# Shaping a Nanobody Against a DUF3145 Protein

The starting design is a 125-residue nanobody directed at a DUF3145 domain-containing protein from Actinomycetes. All structures here are computer predictions, and all outcomes are calculated from their interfaces rather than measured.

Target sequence: MTQGVLYVHSAPRALTPHIEWAASGVLSVPARIRWEDQPVGRGLQRAEMTWRGREDTGARLVSALRGMHEVRFEVTQESTAAVDGARWSCTPELGIHHAATDHAGNIVLTEDHVRGCMERAGDDPAALRRELGIALGSPWDEDLEIYRHAGEGVPMRWLHRVS

Starting nanobody: QVQLVESGGGSVQAGGSLRLSCAASGKTYSLFAMGWFRQAPGKEREGVAALRRFARSTYYADSVKGRFTVSLDNAKNTVYLQMNSLKPEDTALYYCAAKRGFSLKVEDEGYYNYWGQGTQVTVSA

Predicted structure:
């Protein structure tokens, strides 16, 4: 048994019952999601839901939601003695980023992943920075940041500075 | 690279109030949670209060529930700790901490990536 969080950073209001239905199916219990307005855009909703389940639950939540093209979401799964933690991020523009996490939830990269980044970048430092950034999920973090904080009293100029 | 700077510590009589501030600077866009820890002389450091940056869930140690309130101003990347009804037992060095990892365990100091230098709070009888 493990636990985690589903973060729906942005979803059209019309999709919120579908997200609840999909999550309920994965969790085998009614998913009681508390939706609130996402001020980044008209008709958008956001939510956060903690969950408990088997160690395949995070992946199953991602699989259930990935077909909803206008949804921006993250899933976290905490490690157990048997299985590393995991983190997924999904945006319509970038698709899915997936990485293992340590017991504190920090992203970890395997030796092979890092070697792959180095091989693809060759002798180009800018390409290496880009490859490692992608591996760490930085483009997804940058895209999602405005959705994470919208409507919390944050001026638009502050949101631009974050990028 | 995140830097945390605490302020607002000081001396106060029992029953009084203080408000601590912790400003975060640098590359803060991936921070998941911020919180407050404290260490009295000769004791282990303990979690006091924490919140997740983009969720409304908060954590409070049992010894401070109802007296302390943690809040966040995302525009300033600043977390606050409002401490009311202070007791001599609250005397400690108070640290701000920030966490990038998305673990639900926000009370465990071992999960925090960045730490401030601390601000002293002294409560006299």
């Amino acid at each position: 048994m493990t636990q985690g969080v589903l973060y729906v950073h942005s979803a059209p209001r019309a999709l919120t019952p579908h997200i609840e239905w999909a999550a309920s199916g994965v969790l085998s219990v009614p998913a009681r999601i508390r939706w609130e307005d996402q001020p980044v855009g008209r008709g958008l909703q956001r939510a956060e839901m903690t969950w408990r389940g088997r160690e395949d639950t995070g992946a199953r939540l991602v699989s259930a939601l990935r077909g909803m093209h206008e949804v921006r979401f993250e899933v976290t799964q905490e490690s157990t003695a048997a299985v590393d933690g995991a983190r997924w991020s999904c945006t319509p523009e970038l698709g899915i980023h997936h990485a293992a996490t340590d017991h504190a939830g920090n992203i970890v990269l395997t030796e092979d992943h890092v070697r792959g980044c180095m091989e693809r970048a060759g002798d180009d430092p800018a390409a290496l920075r880009r490859e490692l950034g992608i591996a760490l999920g930085s483009p997804w973090d940058e895209d999602l940041e405005i959705y994470r904080h919208a409507g919390e009293g944050v001026p638009m100029r502050w949101l631009h500075r974050v990028s | 690279q995140v830097q945390l700077v605490e302020s607002g510590g000081g001396s106060v009589q029992a029953g009084g109030s203080l408000r601590l501030s912790c400003a975060a600077s640098g590359k803060t866009y991936s921070l998941f949670a911020m919180g407050w820890f404290r260490q009295a002389p000769g004791k282990e450091r303990e979690g006091v209060a924490a919140l997740r940056r983009f969720a409304r869930s908060t954590y409070y140690a049992d010894s401070v529930k109802g007296r302390f309130t943690v809040s966040l101003d995302n525009a300033k990347n600043t977390v606050y700790l409002q401490m009311n009804s202070l007791k001599p037992e609250d005397t400690a060095l108070y640290y701000c901490a920030a966490k990038r990892g998305f673990s639900l365990k926000v009370e465990d100091e071992g999960y925090y990536n960045y730490w401030g230098q601390g601000t002293q709070v002294t409560v006299s009888a």

Numbering is sequential along each chain, not by antibody convention. The nanobody's CDR1 and CDR2 loops meet a target helix bearing Glu145 and His149, and CDR2 also covers strands bearing Tyr7 and Glu48. CDR3 reaches from that sheet to the target loop spanning His103 to Asn106.

Each round edits the template, the best nanobody so far. Unless an edit is adopted, the template stays unchanged.

## The face of the sheet

Round 1 makes Leu104→Val in CDR3, where leucine rests against the target's Gln3, Val5 and Glu78. Compared with the template, the edit produces much looser predicted binding. The variant cannot be placed reliably; branching next to the backbone may be awkward here.

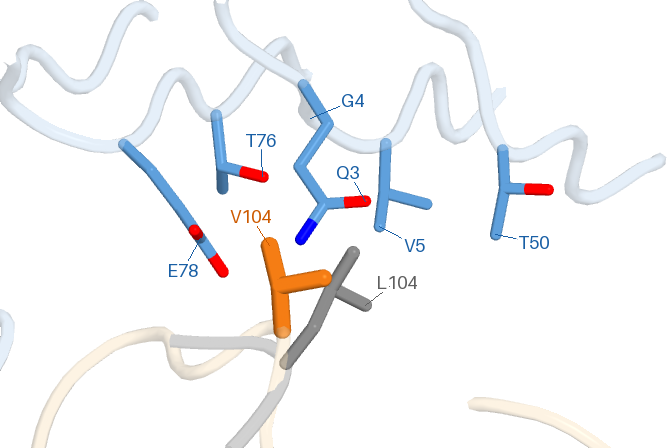
Leu104→Val near Gln3, Val5 and Glu78, with the old side chain gray, the new one orange and target residues blue. In every panel, a dashed line is a polar contact in that particular model; the description keeps to bonds found in a majority of the models.

Round 2 makes Arg52→Ser in CDR2, where arginine forms a salt bridge with the target's Glu48. Our model suggests that the edit greatly hinders recognition. No dependable complex emerges, and serine may be too small or polar for the vacated space.

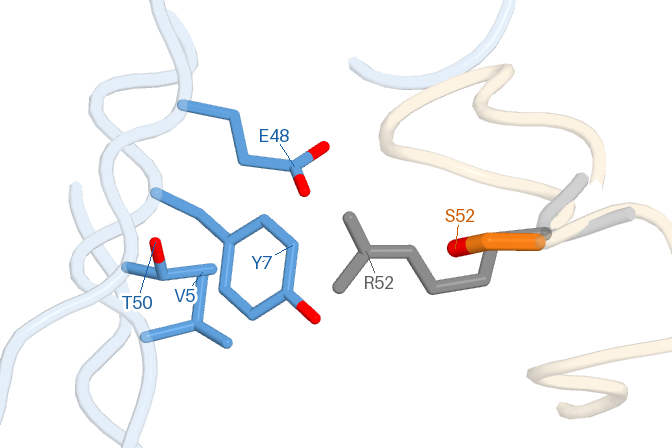
Arg52→Ser overlaid on the earlier pose, near the target's Tyr7 and Glu48.

Round 3 replaces the same salt-bridging residue with Arg52→Ile. With this edit, the binder is expected to outbind the template by a wide margin, and it becomes the new template. Isoleucine only grazes the target's Tyr7, but the nanobody resettles: its Tyr29 gains a backbone hydrogen bond to target Arg148, and its Phe54 and Ala55 meet target Glu74 and Tyr7, respectively, while some other contacts lapse. The salt bridge is thus dispensable, and nonpolar bulk probably helps seat the loop.

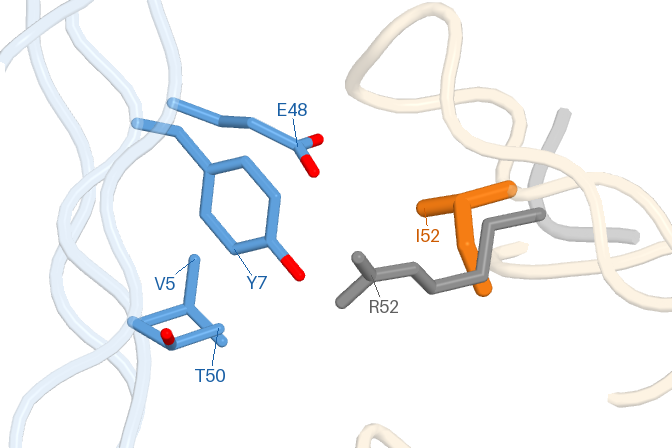
Arg52→Ile near the target's Val5, Tyr7 and Glu48.

Round 4 makes Ser57→Asn in CDR2, where serine now hydrogen-bonds to the target's Glu48. Versus the template, the variant is predicted to bind far worse. Asparagine merely brushes target Thr50, and the nanobody moves, losing the recent Tyr29 and Phe54 gains. The short hydroxyl side chain seems better sized for Glu48.

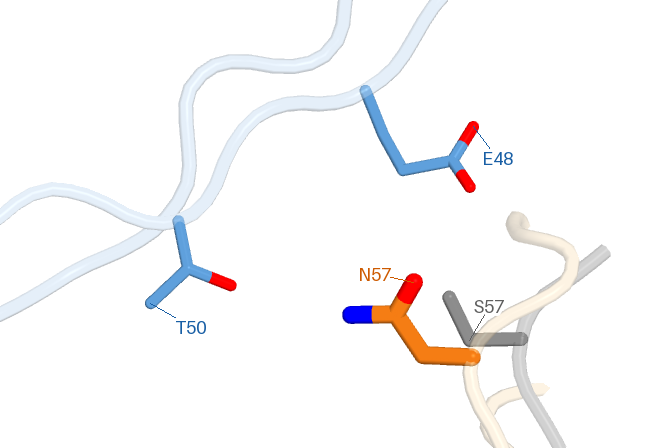
Ser57→Asn near the target's Glu48 and Thr50.

Round 5 makes Leu104→Asn, at a leucine now lying against the target's Val5. The edit appears detrimental to predicted binding. The nanobody repositions, and its residues 103 and 104 hydrogen-bond to target Glu78, but the Val5 contact disappears. With round 1, this suggests that both leucine's shape and its nonpolar character matter.

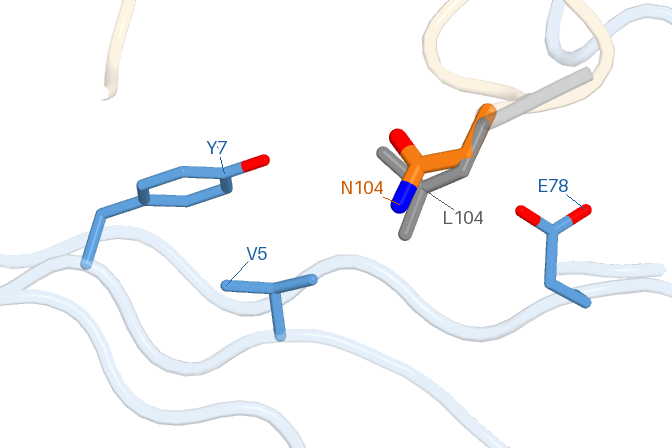
Leu104→Asn near the target's Val5, Tyr7 and Glu78.

## CDR2 and CDR3 across the sheet and neighboring loop

Round 6 makes Ser103→Arg in CDR3, where serine nestles against the target's Ala104, their backbones hydrogen-bonded. The edit produces much looser computed binding than the template's. The nanobody docks differently, with arginine bridging to target Glu74 and Asp141 but approaching the like-charged Arg148. The long side chain probably cannot fit the earlier arrangement, and new salt bridges do not compensate.

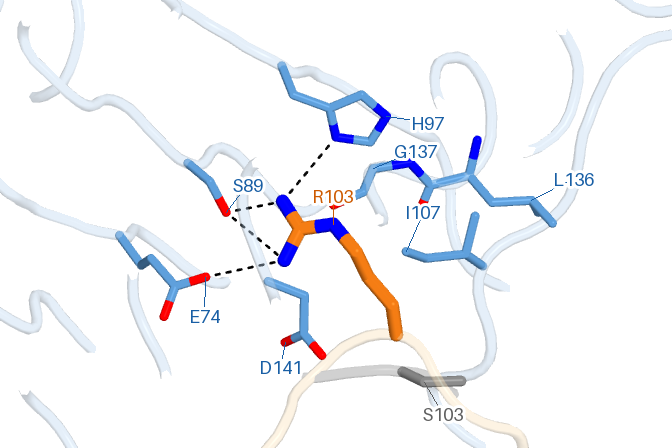
Ser103→Arg with the designs superimposed, near the target's Glu74, Ile107 and Asp141.

Round 7 makes Phe54→Ser + Ala55→Ser in CDR2. Phenylalanine contacts the target's Tyr7, Glu74 and Arg148, and alanine contacts Tyr7 and Glu48. The model suggests that the pair severely hinders recognition. Ser54 retains only Arg148, and although Ser55 hydrogen-bonds to Glu48, neither covers Tyr7. Lost nonpolar contact is a likely cause, though the edits cannot be separated.

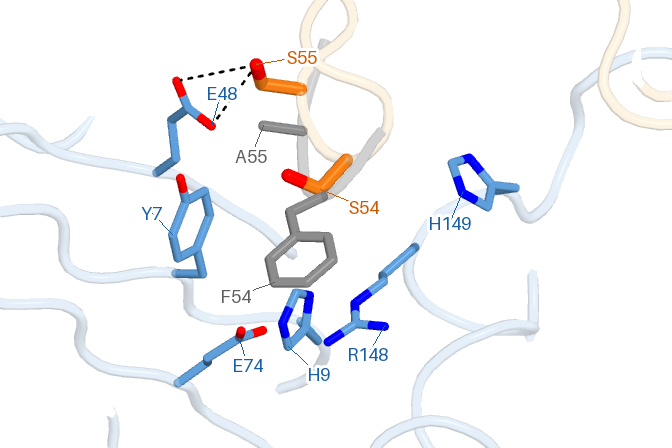
Phe54→Ser + Ala55→Ser near the target's Tyr7, Glu48, Glu74 and Arg148.

Round 8 makes Lys99→Ser + Ser103→Gly in CDR3. Lysine skims the target's Ala104, which Ser103 holds through its backbone. With both edits, the binder is expected to fall far short of the template. Ser99 hydrogen-bonds to Ala104, but Gly103 lets go, and the displaced nanobody loses its Tyr29 and Arg53 contacts with target Glu145. Glycine may loosen the loop, though either edit could be responsible.

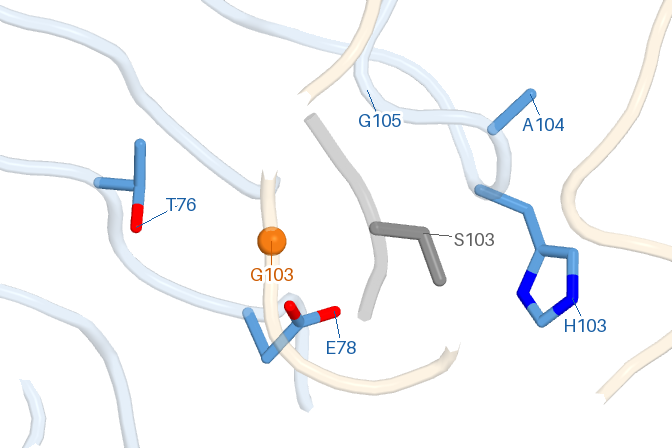
Ser103→Gly near the target's Thr76, Glu78 and Ala104.

Round 9 makes Phe102→Val in CDR3, where the ring lies among the target's Thr76, Arg87, Thr101, Gly105 and Ile107. Versus the template, the variant is predicted to bind better, and it is adopted. Valine gives up Thr101 and Ile107 but keeps the rest, including a backbone hydrogen bond with Gly105. The binder's Phe54 now reaches Arg87, suggesting that the smaller residue permits a closer fit.

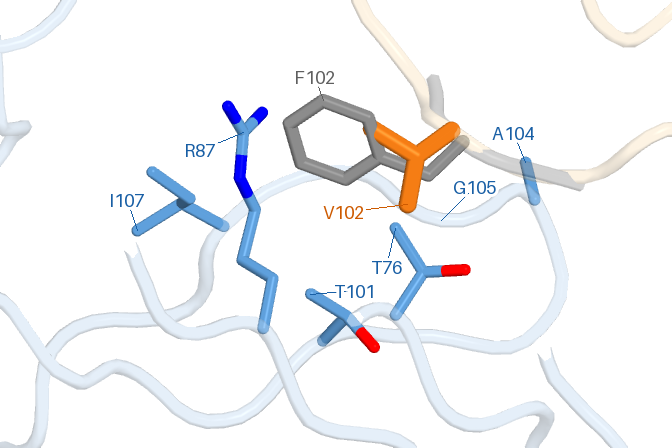
Phe102→Val near the target's Thr76, Arg87, Gly105 and Ile107.

Round 10 makes Gly101→Val + Lys105→Thr in CDR3. The glycine backbone hydrogen-bonds to the target's Asn106, while lysine has no lasting partner. The pair appears highly detrimental to modelled binding. No reliable placement results; valine may crowd the meeting of the loops, but its effect is not isolated.

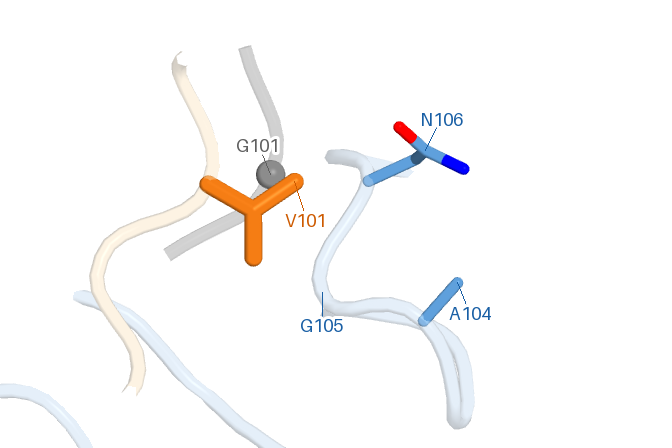
Gly101→Val near the target's Ala104, Gly105 and Asn106.

## Between sheet and helix

Round 11 makes Phe54→His, at the ring set among the target's Tyr7, Glu74, Arg87 and Arg148. Compared with the template, this produces far looser predicted binding. The docking becomes uncertain, perhaps because histidine is too small and polar to fill the site.

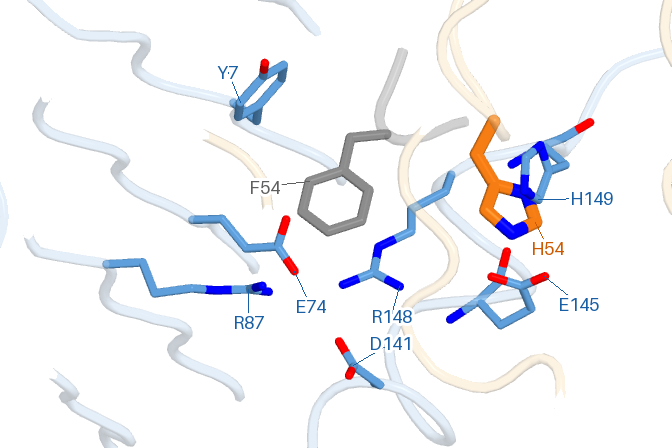
Phe54→His overlaid on the earlier pose, near the target's Tyr7, Glu74, Arg87 and Arg148.

Round 12 makes Phe54→Tyr among the same neighbors. The model suggests that recognition is essentially unaffected, and the template stands. Tyrosine preserves the ring contacts and hydrogen-bonds to both target arginines. Those bonds may only repay the cost of stripping water from the hydroxyl.

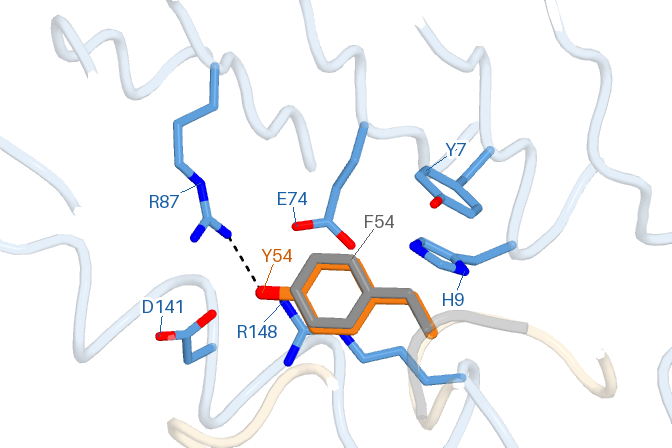
Phe54→Tyr near the target's Tyr7, Glu74, Arg87 and Arg148.

## The helix and the loop backbone

Round 13 makes Arg53→Thr + Gly101→Ser. In CDR2, arginine forms a salt bridge with the target's Glu145 and leans on His149; glycine bonds to target Asn106. With both edits, the binder is expected to underperform the template badly. The complex is poorly defined, so lost charge, crowding at position 101 or both could be responsible.

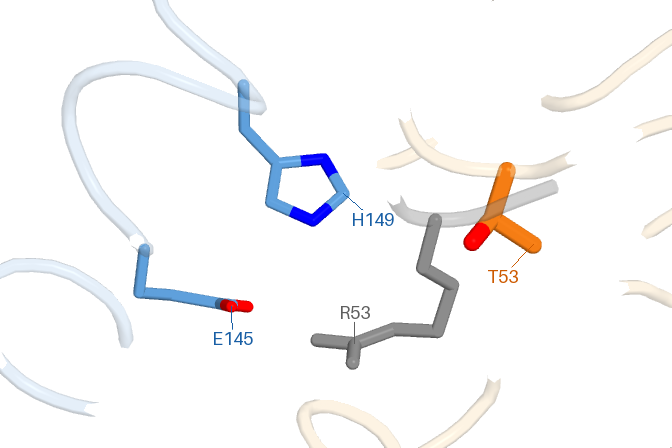
Arg53→Thr near the target's Glu145 and His149.

Round 14 makes Arg53→Lys + Val102→Phe, changing the partner of target Glu145 and the residue beside target Thr76, Arg87 and Gly105. Versus the template, the variant is predicted to bind far worse. Lysine keeps arginine's contacts, but the binder's Phe54 loses target Arg87 and its Asn74 loses a hydrogen bond to target His149. Undoing round 9 probably contributes, and lysine may add to the loss.

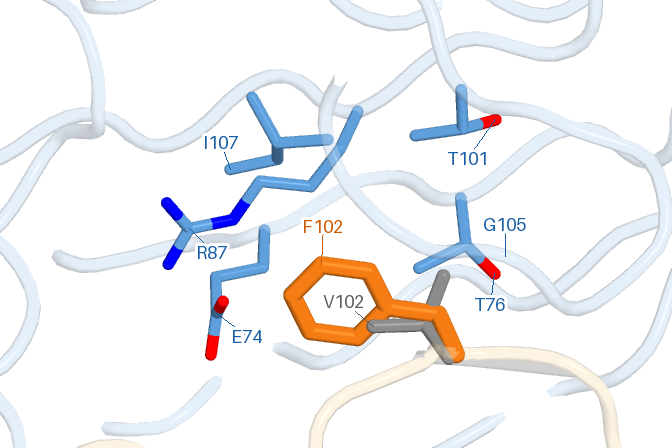
Val102→Phe near the target's Thr76, Arg87, Gly105 and Ile107.

Round 15 makes Ser57→Tyr + Gly101→Leu, at residues hydrogen-bonded to the target's Glu48 and Asn106, respectively. The pair appears strongly detrimental to computed binding. No trustworthy pose is found; both edits add bulk where room may be scarce.

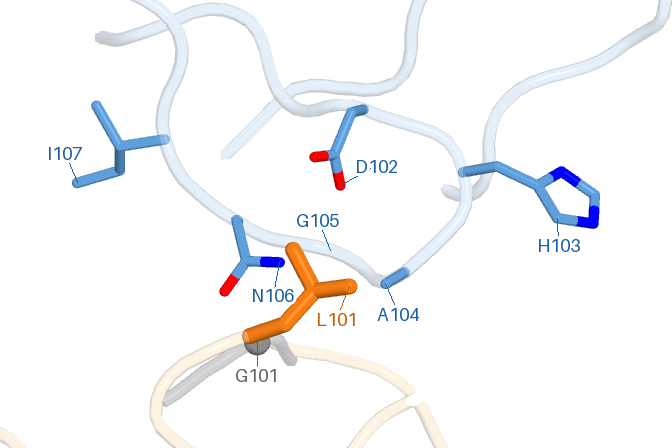
Gly101→Leu overlaid on the earlier pose, near the target's Ala104, Gly105 and Asn106.

## The aromatic site and the rim

Round 16 makes Phe54→Trp + Glu107→Phe. Phenylalanine contacts the target's Tyr7, Glu74, Arg87 and Arg148, while the CDR3 glutamate has no steady partner. The pair produces tighter predicted binding, and both edits enter the template. Tryptophan keeps the same neighbors, Phe107 makes no lasting contact, and the binder's framework Ala75 meets target Pro155. The broader ring may fill the site better, but an indirect effect of Phe107 is also possible.

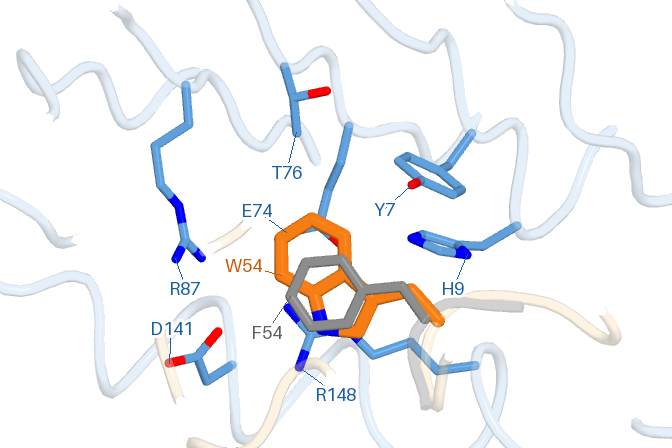
Phe54→Trp near the target's Tyr7, Glu74, Arg87 and Arg148.

Round 17 makes Thr28→Tyr in CDR1, where threonine just grazes the target's Glu145. The model suggests little effect on recognition, and the template is retained. Tyrosine only brushes target Met156 and Arg157, consistent with a peripheral position.

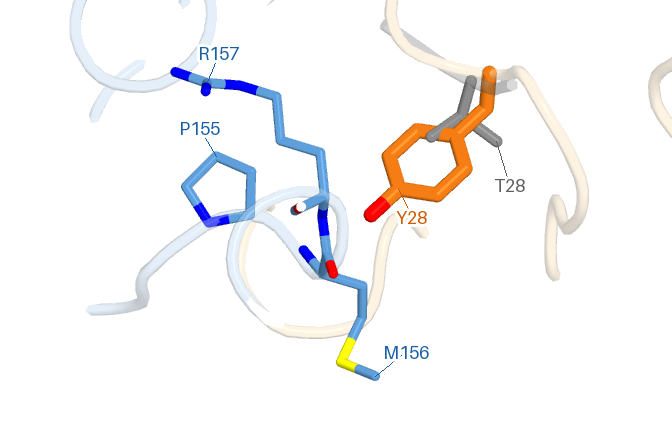
Thr28→Tyr near the target's Pro155, Met156 and Arg157.

Round 18 makes Ala55→Asn, where alanine touches the target's Tyr7 and Glu48. With this edit, the binder is expected to track the template closely, and the edit is not adopted. Asparagine keeps only Glu48, and the binder's Ser57 hydrogen bond and Ala75 contact vanish. The contacts do not explain why this costs so little.

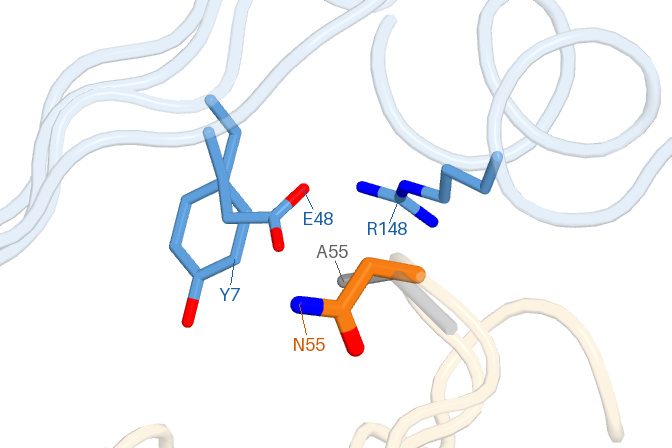
Ala55→Asn near the target's Tyr7, Glu48 and Arg148.

## What the target asks of a binder

The best design comes from round 16 and carries Arg52→Ile + Phe54→Trp + Phe102→Val + Glu107→Phe. It is predicted to bind far better than the start, through a confidently modelled interface.

Final nanobody: QVQLVESGGGSVQAGGSLRLSCAASGKTYSLFAMGWFRQAPGKEREGVAALIRWARSTYYADSVKGRFTVSLDNAKNTVYLQMNSLKPEDTALYYCAAKRGVSLKVFDEGYYNYWGQGTQVTVSA

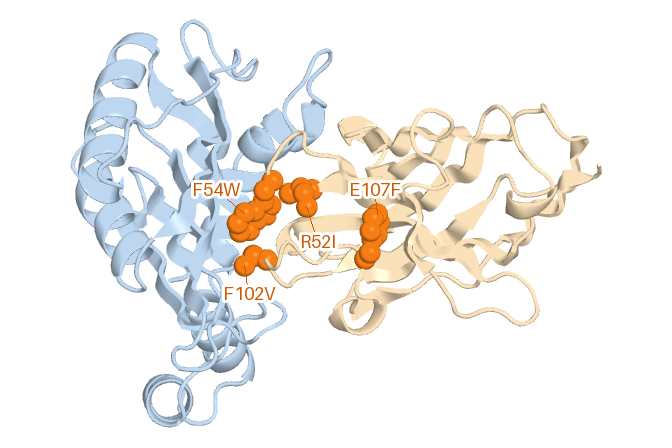
The final complex, with the target pale blue, the binder pale orange and side chains that differ from the start as orange spheres.

The predictions favor a large aromatic at binder position 54, among the target's Tyr7, Glu74, Arg87 and Arg148, with isoleucine nearby at 52. Around this center, the binder's Tyr29 and Arg53 engage the acidic helix, while its Arg56 and Ser57 meet target Glu36 and Glu48, respectively.

In CDR3, they favor compact residues that bond backbone-first to the target's Ala104–Asn106 loop: glycine at 101, valine at 102 and serine at 103. Leucine is preferred at 104. The case for Gly101, like that for Arg53, rests on paired edits.

The predictions argue against small polar residues at 52 and 54, and against added bulk at 57 and 101–103, while positions 28 and 55 tolerate the changes tried. Overall, they favor a close fit over extra hydrogen bonds or salt bridges.